# Fitting a nanobody to the strands of a Bacteroidota antitoxin

The site on this addiction module antitoxin from Bacteroidota posed a mixed chemical problem. Its strands offered greasy isoleucine and leucine side chains, bordered by hydroxyls and charges, so a binder had to cover hydrocarbon without stranding polar groups. All structures and binding outcomes here were computed, and none was measured.

Target sequence: MMNEDDESQEFLYTIIPTSIYKKELKKYKKQPKKFDKIEKIVQILMEKGSEGIPFDRYPHLLTGNYKGCMECHIEPDLLLIWKQYEEEKLIILNRVGTHSELFN

Starting nanobody: QVQLQESGGGLVQPGGSLRLSCAASGSISGNQLMGWYRQAPGKQREPVAISFTEDDIFYAEPVKGRFTISRDNAQNKVYLQMNSLKPEDTAVYYCWLDDRRLGTSSWGQGTQVTVSS

Predicted complex (target, then binder):
């Protein structure tokens, strides 16, 4: 929760969603519980980056087509994929969806 | 390895225009993000525009409607057309490339843009 000094608070990372992420997020805007969980994780990324993701969300690096990207579990079958560029202080949100949607 | 070389910076009056160019050379897979960052005195380097593809583009809010990024994939170049320039646009502008297949990122050396009467 932000305090009365919101305009003075610094976030560590700039969050930039891809067009694919925005399209995938649309279906969750009609599902308030899932949408709120997604936005909570994105807020953590903005404030603290990948290191702020709770261990019980199982954050980990991906390989293959997502080499260099991180993933975590918002729910057992609701995943968020992002890439953190530490020197750039940038996080690109790549995908959000079920395992089958993102990997098959 | 990728080398990036910027050009097109300079001194311009408020309301003016500049076109920045960036040429990429070396090993490039063809699956890359290309973009522009800037760093004003005393501030952190910040993204200005990033081309994910020719049609999927991010612009920072202060530059929307004034700046246009474009790519020439055949020549491995990226451009930043800067219109309606303001004193707050004064910064060193850096070309940036992230090769998604190779997993590498590169910066140019920067080009100074100064907007002043």
């Amino acid at each position: 929760m932000m305090n009365e000094d919101d305009e003075s608070q610094e976030f560590l990372y700039t969050i930039i969603p891809t067009s694919i992420y925005k399209k995938e997020l649309k279906k969750y805007k009609k599902q308030p519980k899932k949408f709120d969980k997604i936005e909570k994780i994105v807020q953590i990324l903005m404030e603290k980056g990948s290191e702020g993701i709770p261990f019980d969300r199982y954050p980990h690096l991906l390989t293959g087509n997502y080499k260099g990207c991180m993933e975590c579990h918002i729910e057992p079958d609701l995943l968020l994929i992002w890439k953190q560029y530490e020197e750039e202080k940038l996080i690109i949100l790549n995908r959000v969806g079920t395992h089958s949607e993102l990997f098959n | 390895q990728v080398q990036l070389q910027e050009s097109g910076g300079g001194l311009v009056q408020p309301g003016g225009s500049l076109r920045l160019s960036c040429a990429a050379s070396g090993s490039i897979s063809g699956n890359q993000l290309m973009g522009w960052y800037r760093q004003a005195p005393g501030k952190q380097r910040e993204p200005v525009a990033i081309s994910f593809t020719e049609d999927d583009i991010f612009y920072a809010e202060p530059v929307k409607g004034r700046f246009t990024i474009s790519r020439d994939n055949a020549q491995n170049k990226v451009y930043l057309q800067m219109n309606s320039l303001k004193p707050e646009d004064t910064a060193v502008y850096y070309c940036w490339l992230d090769d998604r297949r190779l997993g590498t990122s590169s910066w140019g050396q920067g080009t100074q843009v100064t907007v002043s009467s």

Numbering runs sequentially along each chain, without an antibody scheme. Every replacement was in the binder, and each trial was compared with the parent sequence, the best design up to that point.

## The loops facing the strands

Bottom line on trial 1, L33Y/F52L/R100F: much stronger predicted binding. In CDR1, Leu33 had only grazed target Tyr85 and Ile92, whereas Tyr33 rested against Ile92. In CDR2, Leu52 kept the phenylalanine's contacts with target Ile16 and Thr18 but gave up Ile92. In CDR3, Arg100 had brushed target Asn94, and Phe100 found no lasting partner.

Elsewhere, binder Tyr37 gained a hydrogen bond to the target Glu88 backbone, and binder Pro47 and Ile50 reached target Thr14 and Ile16, respectively. Binder Asp98 lost its salt bridge to target Lys83. Better coverage of the strands may explain the gain, though no single replacement could be credited. This variant became the parent sequence.

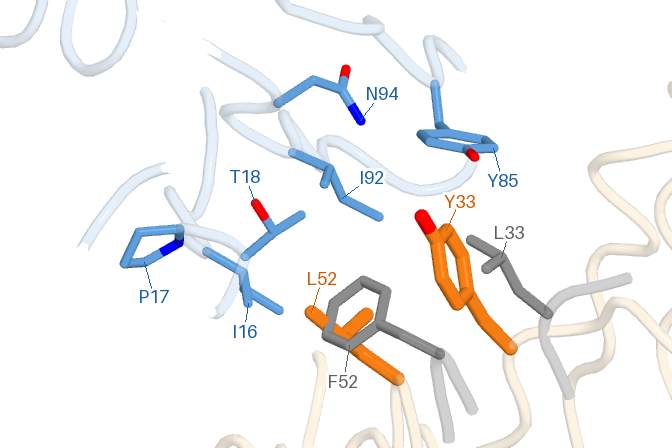
F52L and L33Y near target Ile16, Thr18, Tyr85 and Ile92, with old side chains gray, new ones orange and target residues blue. These views use one predicted model apiece and draw its polar contacts as dashes; a bond that most other predictions lack is treated as absent in the text.

All told, the L52G variant of trial 2 was predicted to bind far more weakly. Leu52 had lain against target Ile16 and Thr18, and with glycine the complex could not be modelled reliably. Removing the side chain probably left a gap and loosened CDR2.

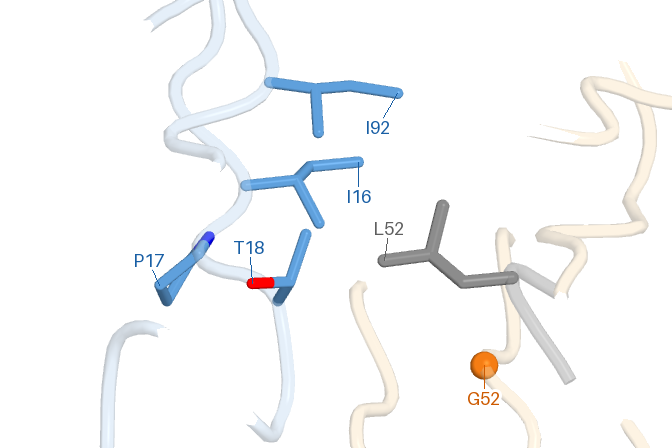
L52G beside target Ile16, Pro17, Thr18 and Ile92.

In trial 3, I50W/D56K/W96L sharply lowered predicted binding, and no dependable pose emerged. Binder Ile50 had covered target Ile16 and Leu90. Binder Asp56 had hydrogen-bonded to target Ser19, including its backbone, and formed a salt bridge with target Lys22. Binder Trp96 had contacted target Tyr85, Glu88 and Leu90, donating a hydrogen bond to Glu88. Crowding at 50, charge reversal at 56 and loss of the indole at 96 were all plausible causes.

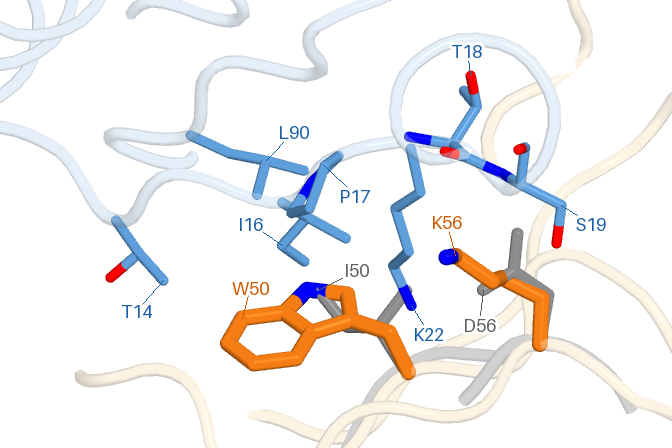
D56K and I50W laid onto the parent's pose, near target Ile16, Ser19, Lys22 and Leu90.

Following L102R in trial 4, the modelled complex was about equally stable. Neither leucine nor arginine at this CDR3 position held on to the target, which presumably made the added charge harmless. The parent sequence was kept.

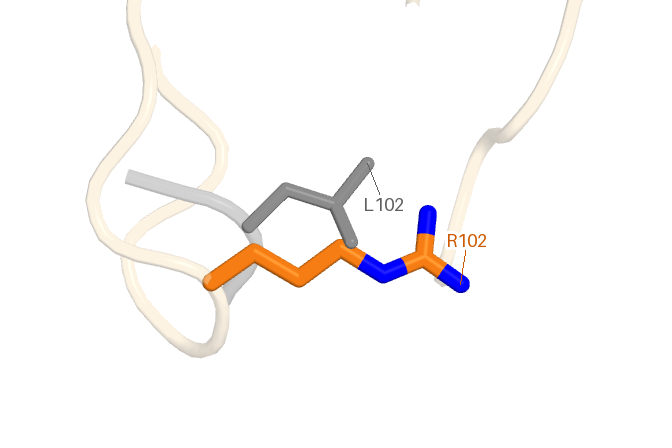
L102R, with no target residue close enough to be drawn.

With Y33V/D56T/D98T installed in trial 5, the nanobody was predicted to be a far inferior binder, with no trustworthy placement. In the parent, Tyr33 had covered target Ile92, Asp56 had engaged target Ser19 and Lys22, and Asp98 had hydrogen-bonded to target Tyr85. Valine has less reach than tyrosine, and threonine lacks a carboxylate, so all three contact points may have suffered.

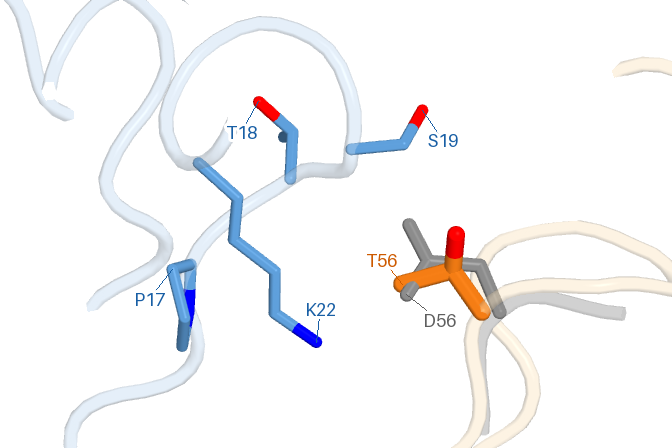
D56T near target Pro17, Thr18, Ser19 and Lys22.

## CDR2 and its neighbours

When F58W was introduced in trial 6, predicted binding improved. Trp58 lay on target Thr14 and Ile16, just as Phe58 had, and its broader ring probably covered them more fully. The salt bridge from binder Asp98 to target Lys83 also returned. This single replacement was carried forward.

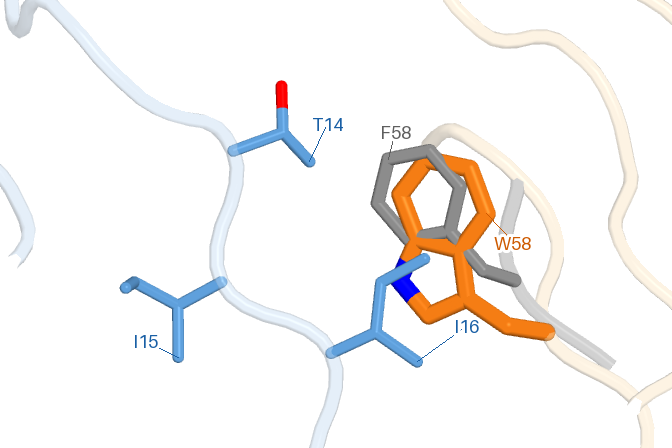
F58W against target Thr14, Ile15 and Ile16.

Bottom line on trial 7, L52I/D56T/F100L: much poorer predicted binding, without a credible pose. In the parent, Leu52 had touched target Thr18, Asp56 had bonded to target Ser19, and Phe100 had skimmed target Lys83. Isoleucine branches closer to the backbone than leucine and may have fitted badly, while threonine may have failed to replace the carboxylate's hydrogen bonds.

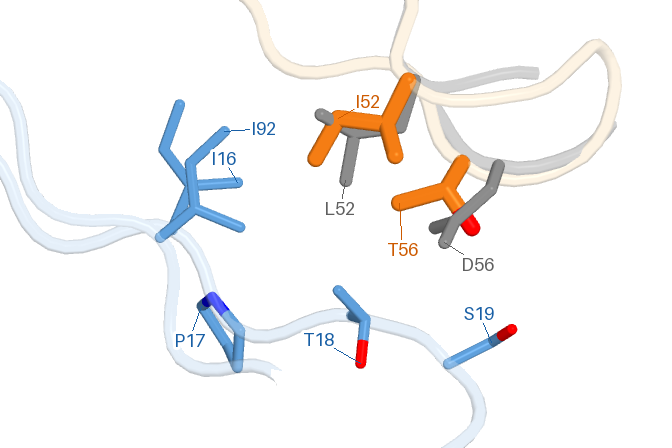
L52I and D56T near target Ile16, Thr18, Ser19 and Ile92.

All told, the Y33L/W58R variant of trial 8 was expected to bind far more weakly, and its position on the target was uncertain. Two binder rings went at once: Tyr33 from target Tyr85 and Ile92, and Trp58 from target Thr14 and Ile16. Leucine at 33 had made only glancing contact in the starting design, and charged arginine seemed a poor cover for Ile16.

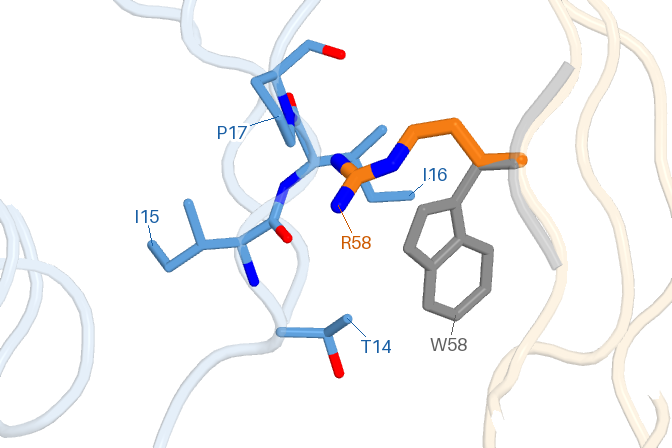
W58R laid onto the parent's pose, over target Thr14, Ile15, Ile16 and Pro17.

In trial 9, N31G/I57L raised predicted binding. Neither position, in CDR1 and CDR2 respectively, held a steady target contact before or after, and binder Ser105 even lost a hydrogen bond to target Glu88. The contacts did not explain the gain, although a change in loop shape was possible. Both replacements entered the parent sequence.

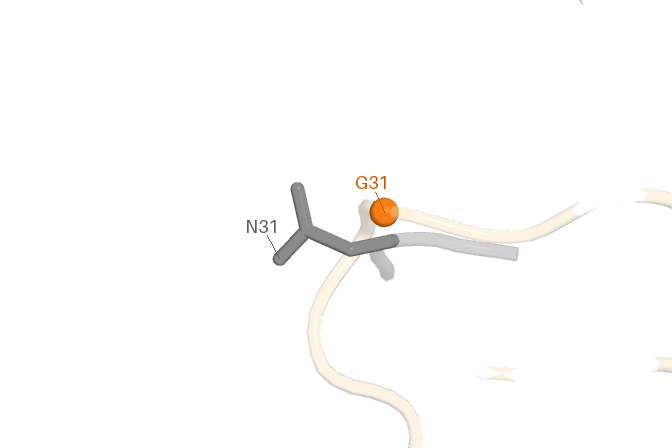
N31G, with no target residue near enough to be shown.

Following L52W/D56E/F100L in trial 10, the complex was computed to be far less stable and could not be placed with confidence. Tryptophan may have been too bulky for the spot where Leu52 met target Thr18. Glutamate kept the charge of Asp56, but its extra carbon may have overshot target Ser19. Phe100, on the fringe of target Lys83, also changed, so the cause remained unresolved.

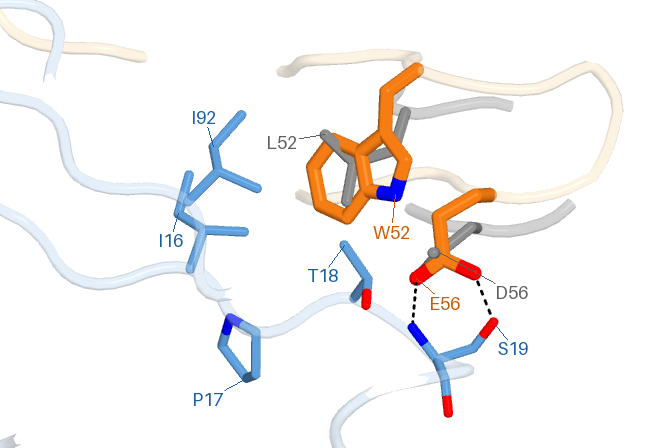
L52W and D56E near target Ile16, Thr18, Ser19 and Ile92.

## The CDR3 edge and the central contacts

With S29V/R101A/S105V installed in trial 11, the nanobody was predicted to be a roughly equivalent binder. Binder positions 29 and 101 had no stable target contact in either form. Ser105 had grazed target Tyr85 and Glu88, whereas Val105 settled against Tyr85. Binder Ile50 meanwhile lost target Leu90, perhaps cancelling that gain, and the parent sequence stayed.

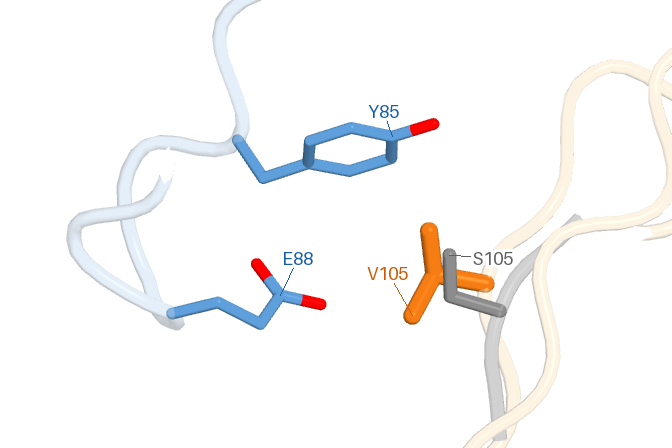
S105V beside target Tyr85 and Glu88.

When D56G/F100L/S105G was introduced in trial 12, predicted binding declined steeply. Gly56 only brushed target Ser19, having lost the aspartate's hydrogen bonds. Leu100 skimmed target Lys83 as phenylalanine had, and Gly105 kept a faint contact with target Glu88 but none with Tyr85. The missing bonds to Ser19 were the likeliest cause, though the trial did not isolate them.

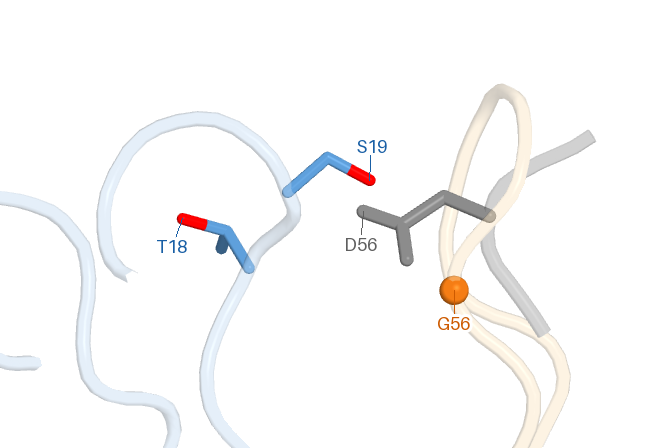
D56G next to target Thr18 and Ser19.

Bottom line on trial 13, I50R/W58V: far poorer predicted binding, and no reliable model of the complex. Binder Ile50 and Trp58 had shared target Ile16, while also reaching target Leu90 and Thr14, respectively. Arginine brought a charge to this greasy patch and valine offered much less surface, probably undoing the cover from both sides.

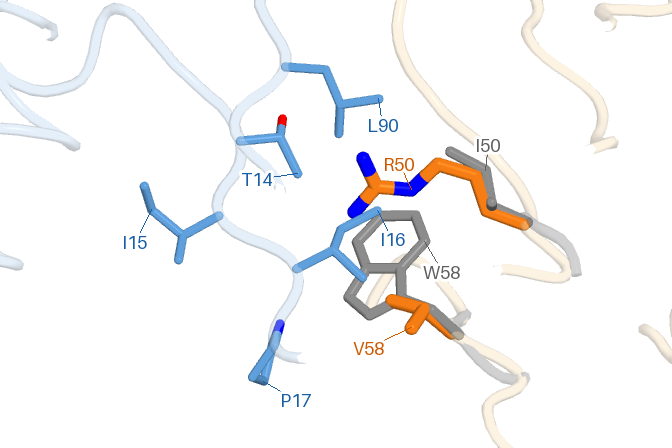
I50R and W58V laid onto the parent's pose, near target Thr14, Ile16 and Leu90.

All told, the T53S/L102R/S105V variant of trial 14 was predicted to bind about as well as the parent, and was not adopted. Binder positions 53 and 102 had no lasting partners before or after. Val105 again firmed up the contact with target Tyr85, while binder Ile50 again lost target Leu90.

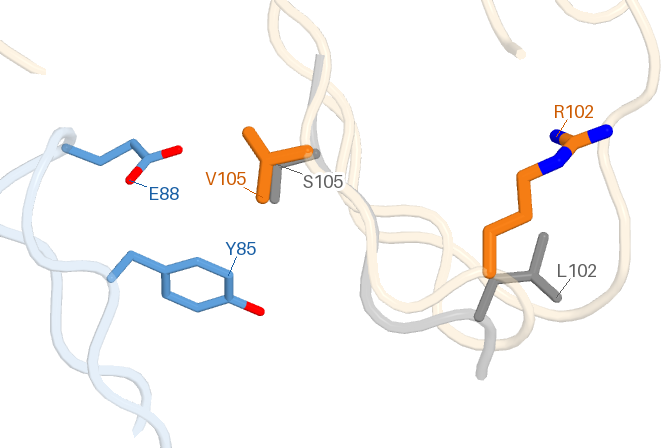
S105V and L102R, with target Tyr85 and Glu88.

In trial 15, I50T/F100L greatly lowered predicted binding. Thr50 kept target Ile16 but lost Leu90, and Leu100 grazed target Tyr85 as well as Lys83. Binder Ser105 regained its hydrogen bond to target Glu88. Since the Leu90 contact had vanished in neutral trials too, threonine's smaller, polar side chain beside Ile16 seemed a better explanation. F100L could also have contributed: it appeared only in poor variants and was never tested alone.

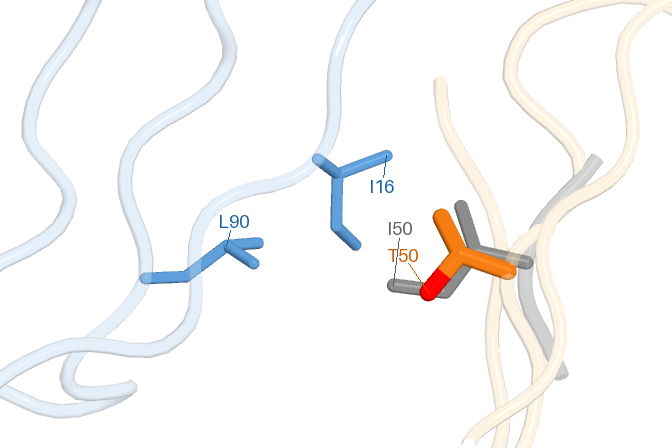
I50T beside target Ile16 and Leu90.

Following Y33G/L52M in trial 16, the predicted complex was much less stable, with no convincing pose. Glycine removed the ring that had covered target Tyr85 and Ile92. Methionine kept position 52 hydrophobic, but its flexible chain may have sat less well on target Thr18 than leucine did. Their effects could not be separated.

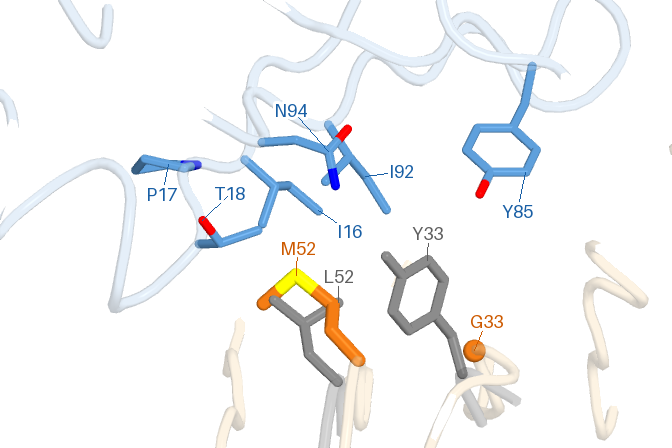
L52M and Y33G near target Ile16, Thr18, Tyr85 and Ile92.

With L102R/S105V installed in trial 17, the nanobody was expected to be a comparable binder. Arg102, like leucine, found no steady partner, and Val105 turned a light touch on target Tyr85 into closer packing. Binder Ile50 lost target Leu90, and binder Tyr37 lost its hydrogen bond to the target Glu88 backbone. The trade apparently brought no net benefit, so the parent sequence remained.

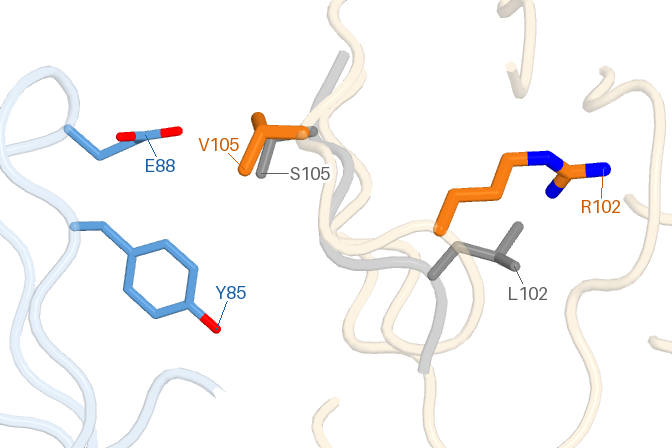
S105V and L102R, shown with target Tyr85 and Glu88.

## The whole interface

The best design was the trial 9 variant, carrying N31G/L33Y/F52L/I57L/F58W/R100F. It was predicted to bind far better than the starting nanobody, although its modelled interface was only moderately certain.

Final nanobody: QVQLQESGGGLVQPGGSLRLSCAASGSISGGQYMGWYRQAPGKQREPVAISLTEDDLWYAEPVKGRFTISRDNAQNKVYLQMNSLKPEDTAVYYCWLDDFRLGTSSWGQGTQVTVSS

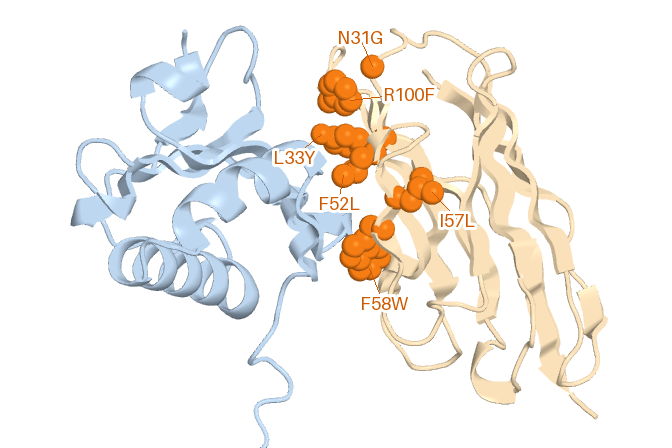
The final complex, with the target pale blue, the binder pale orange and side chains that differ from the start as orange spheres.

The predictions favored broad hydrophobic cover of the strands: binder Trp58 over target Thr14 and Ile16, Ile50 over Ile16 and Leu90, Leu52 against Thr18, and Tyr33 over Tyr85 and Ile92. Only at 52 and 58 was a preference isolated, for leucine over glycine and tryptophan over phenylalanine.

Around that cover, the favored design matched polar groups. Binder Asp56 bonded to target Ser19, and binder Asp98 to target Lys83 and Tyr85. Binder Trp96, with framework Tyr37 and Trp107, supplied rings and hydrogen bonds around target Glu87 and Glu88.

Binder positions 29, 53, 101, 102 and 105 tolerated some variation without predicted gain. With the caveat that most replacements came in groups, the predictions argued against shrinking the rings at 33 and 58, placing polar or charged side chains at 50, reshaping Leu52, or giving up the short carboxylate at 56.